The target was cytochrome c from Verrucomicrobiota, with this sequence: MSKLTTIVALAWMMVGSTALVKADDTPLGKEMGAMNDAFKALSKETDPVKGAALAREAAEASLKGIPLTPVFITDMIPDPKEKAKAVADYRKMMAQAFIVFCDIETAFIDGKTEDVAKLVKDAKALKKEGHNKYIEEE

The starting nanobody, numbered sequentially along its chain, was: EVQLVESGGGLVQTGDSLRLSCAASGSISGLYVPAWFRQAPGKQRELVARVIGEDNIYYADFAKVRFTISRDTAKQTVYLQMSSLRPEDTAVYYCAVIYNYQLYWGQGTQVTVSS

A model of the two together, with the target as the first chain:
């Protein structure tokens, strides 16, 4: 598809609708889904090459999620000062997840399966903290 | 898919009480972040109350003393008990939930408080 065709389609949607993002395809939901799927898969993976690739996928999804503010923060924290602090804390937590996934990638590359198990536990703790603060996950 | 249906609105007098209900239908199991919003004529929609988990509850300042949010997880229903109603509480009240990173809205129910 040409770049011009893409620009025209976006402009058309903006003129005719206020709903530019589908309810089922939120950018954050997409990245969180990708991160969760890769994390679940790497938790069961024994092949270092495949495990490292899955850890990289999880890391990339968490990185892409950093600028994507959860609707809980945008829509359910009305005080501007508290909202700004929540955005900063969210970004910090996602960056911490990114770091852990990079460490998991390195542990797979080095063949250190015991380190992977410990780091997976660390990533689960970050997911639980985020769930308790800003979003619910399964 | 998630659908929310509000009920319990109506015309009441200053000082009256009113209980709003929001029934969730579809695939939602246990409301994760239920909330009530309201929009008065000419004003922006504003958060009234929300619940995280079992006991982390936020109330806007105007609601803190007079309104109570609660939920019945078994019925997938969220309530807003409003007491000591005032004319400035006149608004359309919206149920909302955050589920799977998305914000879902009900159609709204009108509450009108006469003097």
């Amino acid at each position: 598809m040409s770049k011009l065709t893409t620009i025209v389609a976006l402009a058309w949607m903006m003129v005719g609708s206020t709903a530019l993002v589908k309810a089922d395809d939120t950018p954050l939901g997409k990245e969180m889904g990708a991160m969760n799927d890769a994390f679940k898969a790497l938790s069961k993976e024994t092949d270092p090459v495949k495990g490292a690739a899955l850890a990289r996928e999880a890391a990339e999804a968490s990185l892409k999620g950093i600028p994507l503010t959860p609707v809980f923060i945008t829509d359910m924290i009305p005080d501007p000062k508290e909202k700004a602090k929540a955005v900063a804390d969210y970004r910090k937590m996602m960056a911490q997840a990114f770091i852990v996934f990079c460490d998991i990638e390195t542990a797979f590359i080095d063949g250190k399966t015991e380190d992977v198990a410990k780091l997976v536990k660390d990533a689960k703790a970050l997911k639980k903290e985020g769930h308790n603060k800003y979003i619910e996950e399964e | 898919e998630v659908q929310l249906v509000e009920s319990g609105g109506g015309l009441v007098q200053t000082g009256d009480s009113l209980r709003l209900s929001c029934a969730a239908s579809g695939s939602i199991s246990g409301l994760y972040v239920p909330a009530w919003f309201r929009q008065a004529p000419g004003k922006q929609r504003e958060l009234v109350a929300r619940v995280i988990g079992e006991d982390n509850i936020y109330y806007a300042d105007f609601a803190k003393v007079r309104f109570t949010i609660s939920r019945d997880t078994a019925k997938q229903t969220v309530y807003l008990q409003m007491s000591s109603l005032r004319p400035e509480d006149t608004a359309v009240y919206y149920c909302a939930v955050i589920y799977n990173y998305q914000l879902y809205w009900g159609q709204g129910t009108q509450v009108t408080v006469s003097s």

None of these binders was made or tested, and all structures and effects on binding are computed predictions.

The first variant carried Ile98Leu in the nanobody's CDR3, where isoleucine lay against the target's Val71, Phe72 and Met76. Predicted binding deteriorated sharply versus the starting design, which remained the reference. The variant could not be placed reliably on the target. Leucine is just as large and hydrophobic but branches farther from the backbone, so this patch probably required a particular shape.

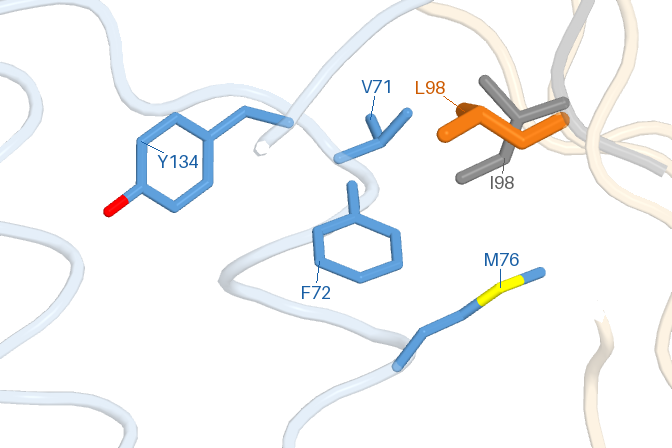
Ile98Leu is overlaid on the earlier pose near Val71, Phe72 and Met76, with the old side chain gray, the new one orange and target residues blue. Each close-up shows one of several predicted models, with close polar atoms joined by dashes; the description keeps to bonds found in a majority of the models.

Tyr104Ile replaced a CDR3 tyrosine that had no consistent contact with the target. For predicted binding, the mutation was beneficial, and this variant became the reference. The nanobody settled into a shifted pose, with Ile104 against Val21 in a target loop. A compact aliphatic side chain is a natural partner for valine, although the repositioning may also have contributed.

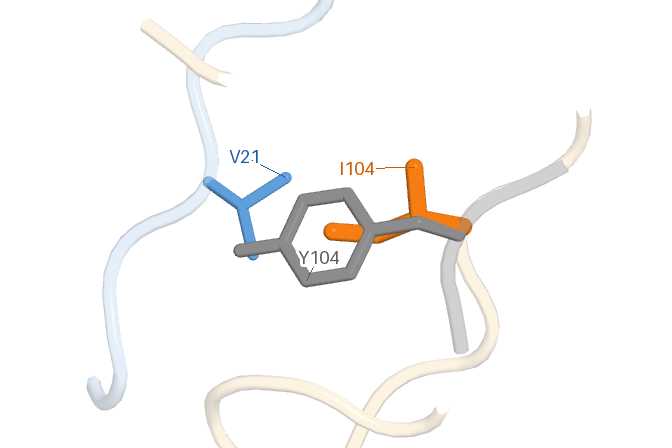
Tyr104Ile is shown in the new pose beside the target's Val21.

Arg50Gln altered a CDR2 residue that rested on the target's Phe72 and Met76. Against the reference, the predicted advantage went to arginine by a wide margin. No dependable pose emerged for the variant. Arginine can cover hydrophobic surface with its long stem and flat, charged tip, which the shorter, neutral glutamine presumably could not match.

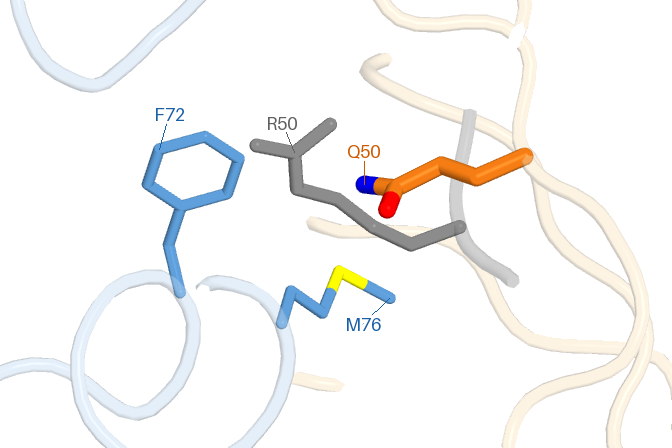
Arg50Gln is shown with the target's Phe72 and Met76.

Also in CDR2, Tyr58Ile removed a ring that lay against the target's Pro78. The computed consequence was much weaker binding, and the tyrosine stayed. Isoleucine still touched Pro78, so the mere presence of a contact did not explain the result. Aromatic rings stack well on proline, and a branched side chain may have been a poor substitute for that flat face.

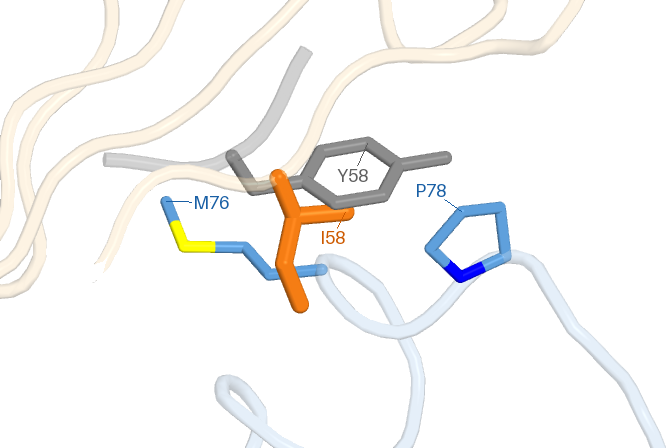
Tyr58Ile is shown with the target's Met76 and Pro78.

Tyr99Leu and Leu103Gln were introduced together in CDR3, where Tyr99 touched the target's Val21 and Leu103 its Asp75. Modelled binding fell far below that of the reference, and neither mutation was kept. The complex no longer had a trustworthy pose. Losing the ring, introducing the flexible amide, or both could have been responsible.

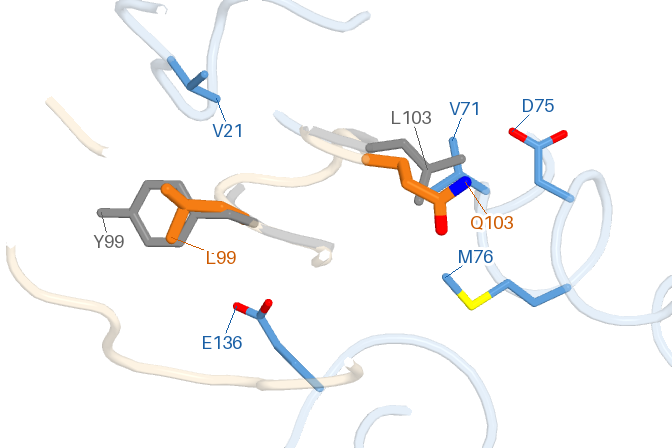
Tyr99Leu and Leu103Gln are overlaid on the earlier pose near the target's Val21 and Asp75.

Leu103Ile changed only the leucine that leaned on the target's Asp75. For predicted binding it was essentially inconsequential, so the reference stood. Isoleucine kept that contact and also reached Val71. An extra contact did not guarantee a gain, perhaps because the side chain still offered the aspartate no polar partner.

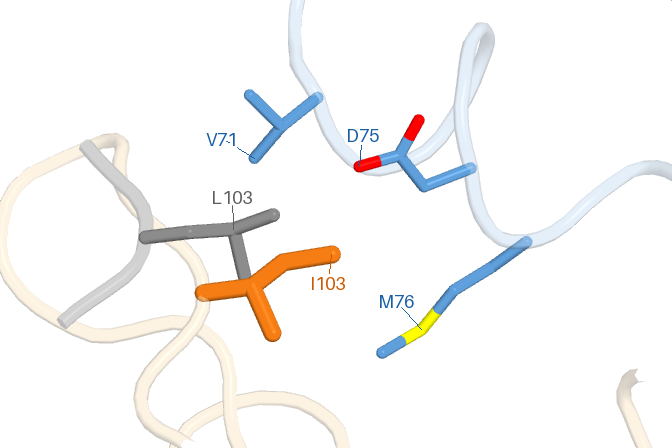
Leu103Ile is shown with the target's Val71, Asp75 and Met76.

Arg50Met returned to the CDR2 arginine lying over the target's Phe72 and Met76. In the computed comparison the advantage again went to the reference, though less heavily than with glutamine. Methionine kept both contacts, and the nanobody's Tyr32 gained a contact with Tyr134 and hydrogen bonds to the backbone of Asn132 and Lys133. However, the nanobody's Ala35 and Leu47 both lost touch with Met76. A long nonpolar chain apparently replaced only part of arginine's role, and new bonds elsewhere did not make up the difference.

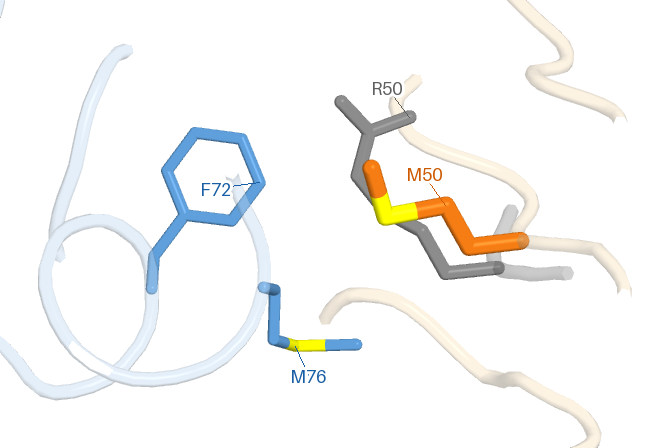
Arg50Met is shown beside the target's Phe72 and Met76.

Tyr101Ile replaced a CDR3 tyrosine that spanned the target's Ala23, Leu28, Gly29, Met32 and Ile135. Predicted binding worsened greatly, and the mutation was dropped. In a shifted pose, isoleucine kept Leu28, Gly29 and Met32 and picked up Val15, but lost Ala23 and Ile135. The nanobody's Asn100 also parted from Ala23, and its Ile104 from Val21. The ring had probably bridged distant parts of the target chain while holding CDR3 in place.

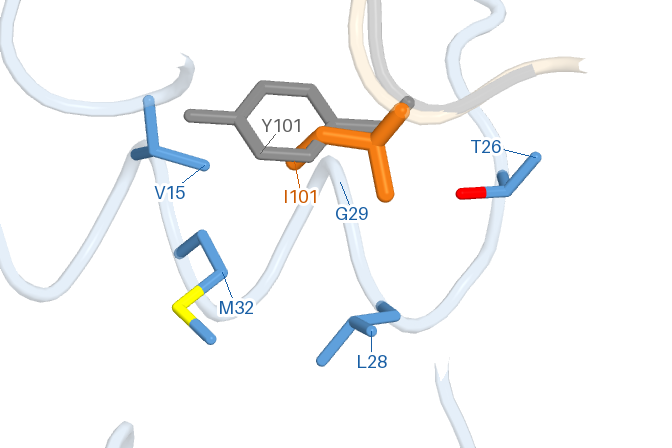
Tyr101Ile is shown in the new pose with the target's Val15, Leu28, Gly29 and Met32.

Tyr101Ser put a small polar residue into the same largely hydrophobic site. Here too, modelled binding deteriorated steeply, leaving the reference unchanged. The pose moved, and serine only grazed the target's Thr26, Gly29, Val71 and Glu137. A hydroxyl without the ring seemed unable to fill the space.

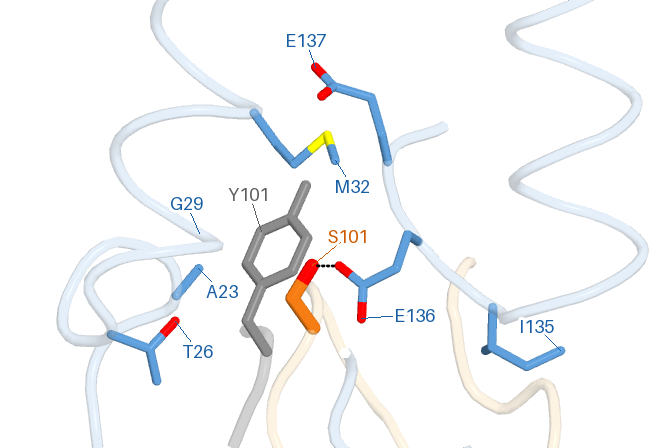
Tyr101Ser is shown near the target's Thr26, Gly29, Met32 and Glu137.

Arg50Phe and Tyr101Val together changed the CDR2 residue on the target's Phe72 and Met76 and the CDR3 residue reaching from Ala23 to Ile135. For predicted binding, the pair was very harmful and was discarded. No reliable pose was found. Valine's small size fitted the pattern of other losses at position 101, but the effect of phenylalanine could not be separated from it.

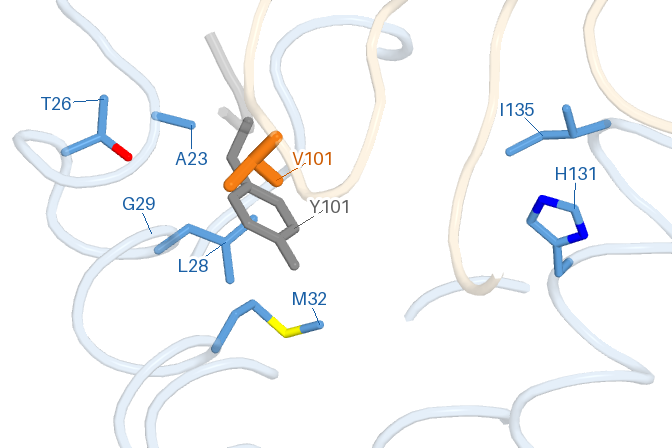
Tyr101Val is shown with the target's Leu28, Gly29, Met32 and Ile135.

Tyr101Thr offered a branched side chain with a hydroxyl in place of the ring on the target's Leu28, Met32 and their neighbors. The reference held a large predicted advantage and was retained. Threonine touched only Gly29, the pose shifted, and the nanobody's Ile104 lost Val21. Since hydrophobic and polar replacements had both fared badly, tyrosine's size and flat shape were the likely requirement.

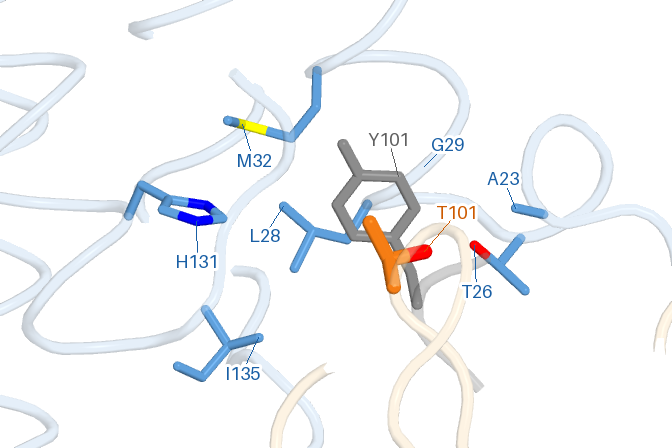
Tyr101Thr is shown with the target's Leu28, Gly29, Met32 and Ile135.

Leu103Thr changed the CDR3 leucine beside the target's Asp75. The predicted consequence was improved binding, and the variant became the new reference. Threonine formed a hydrogen bond with Asp75. The similarly branched isoleucine had made little difference, which pointed to the hydroxyl as the useful feature. Glutamine is also polar, but it is longer and had been tried only alongside another mutation.

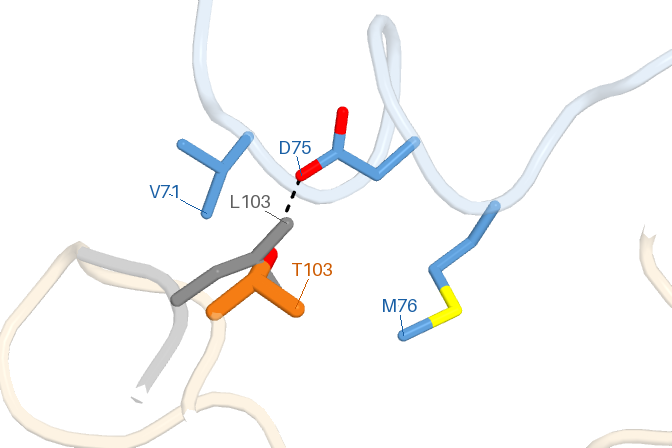
Leu103Thr is shown with the target's Val71, Asp75 and Met76.

Ile52His and Gly53Lys changed adjacent CDR2 positions, where isoleucine touched the target's Phe72 and glycine made no lasting contact. Computed binding improved, and both mutations entered the reference. His52 kept Phe72, lay against Lys133 and hydrogen-bonded to that residue's backbone. Lys53 touched and hydrogen-bonded to Asn132 and formed a salt bridge with Glu137, while the nanobody's Tyr101 added a contact with Thr26. The pair plausibly helped by engaging the target's polar C-terminal stretch without giving up Phe72, but neither mutation could be credited alone.

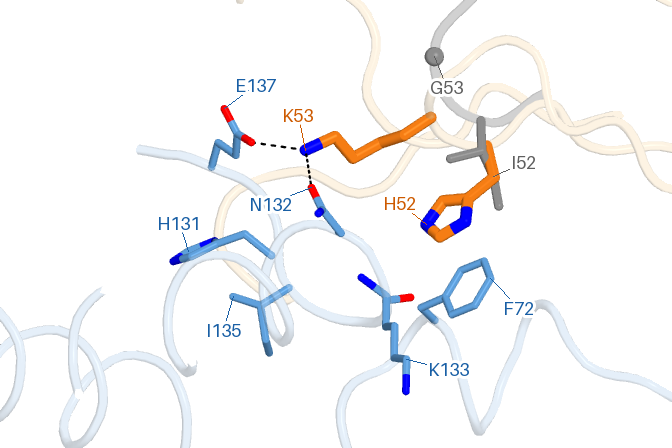
Ile52His and Gly53Lys are shown with the target's Phe72, Asn132, Lys133 and Glu137.

Ile104Phe put a ring back at the CDR3 position that touched the target's Val21. Predicted binding was about level with the reference, so isoleucine stayed. Phenylalanine made no persistent contact, and the nanobody's Asn100 lost both a hydrogen bond to the Val21 backbone and a contact with Lys22. The contacts did not explain the tie, which cautioned against attributing the earlier Tyr104Ile gain to Val21 alone.

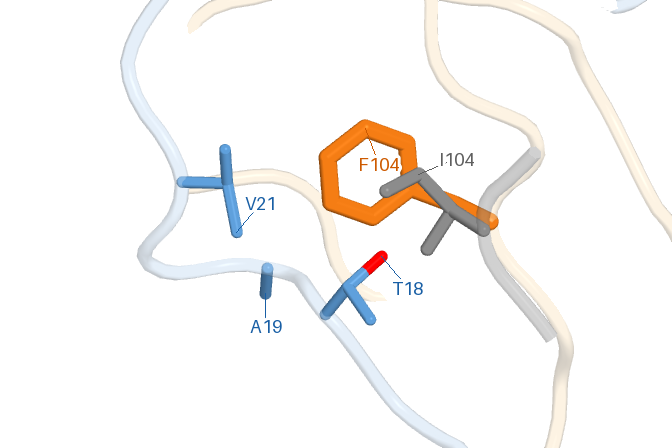
Ile104Phe is shown near the target's Thr18, Ala19 and Val21.

Ala35Arg enlarged a CDR1 residue that sat against the target's Met76. For modelled binding, the mutation was severely harmful, and it was not carried forward. The variant had no convincing pose. Several nanobody side chains already surrounded Met76, probably leaving little room for a long residue and no good environment for its charge.

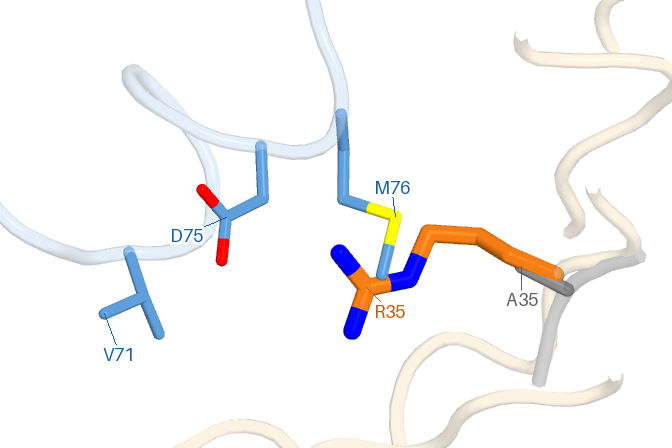
Ala35Arg is overlaid on the earlier pose near the target's Val71, Asp75 and Met76.

Tyr32Leu replaced a CDR1 ring that rested on the target's Ile135 and Glu136. The predicted advantage lay with the reference, which was kept. Leucine touched Glu136 and Glu137 but not Ile135, and the nanobody's Lys53 traded its hydrogen bond to Asn132 for one to the His131 backbone. Losing a hydrophobic partner and placing a nonpolar side chain against two glutamates may account for the decline.

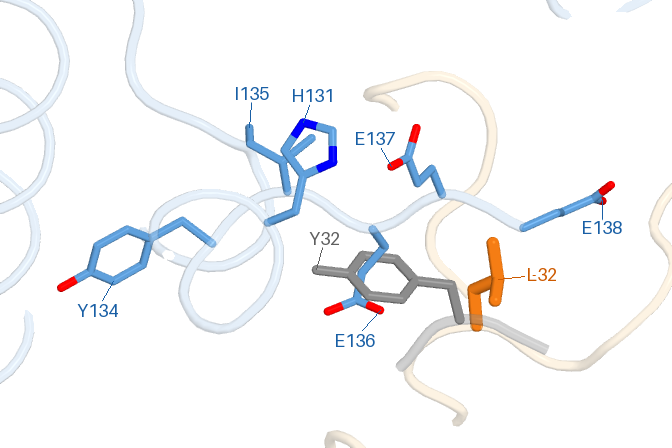
Tyr32Leu is shown with the target's Ile135, Glu136 and Glu137.

The best design combined Ile52His, Gly53Lys, Leu103Thr and Tyr104Ile. It had a confidently modelled interface and was predicted to bind far better than the starting nanobody. Its sequence was: EVQLVESGGGLVQTGDSLRLSCAASGSISGLYVPAWFRQAPGKQRELVARVHKEDNIYYADFAKVRFTISRDTAKQTVYLQMSSLRPEDTAVYYCAVIYNYQTIWGQGTQVTVSS

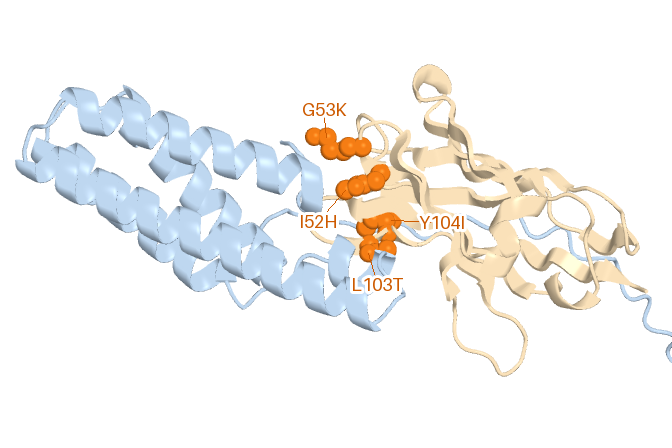
The final complex is shown with the target pale blue, the nanobody pale orange and the mutated side chains as orange spheres.

Overall, the predictions favored preserving the close fit around the target's Val71, Phe72, Met76 and Pro78. On the nanobody, that meant isoleucine at 98, arginine at 50, a small residue at 35 and tyrosine at 58, with Val33, Phe37 and Leu47 also contacting Met76. They likewise favored the large ring of Tyr101 across the target's Leu28, Met32 and Ile135, and Tyr32 against Ile135 and Glu136.

The predicted gains came around this core: threonine at 103 to hydrogen-bond with the target's Asp75, histidine and lysine together at 52 and 53 for its Lys133, Asn132 and Glu137, and isoleucine at 104 near its Val21, although phenylalanine did about as well there. The predictions argued against shrinking the tyrosines at 32, 58 and 101, replacing Arg50, crowding Met76 with a bulky charged residue, or assuming that leucine could stand in for Ile98.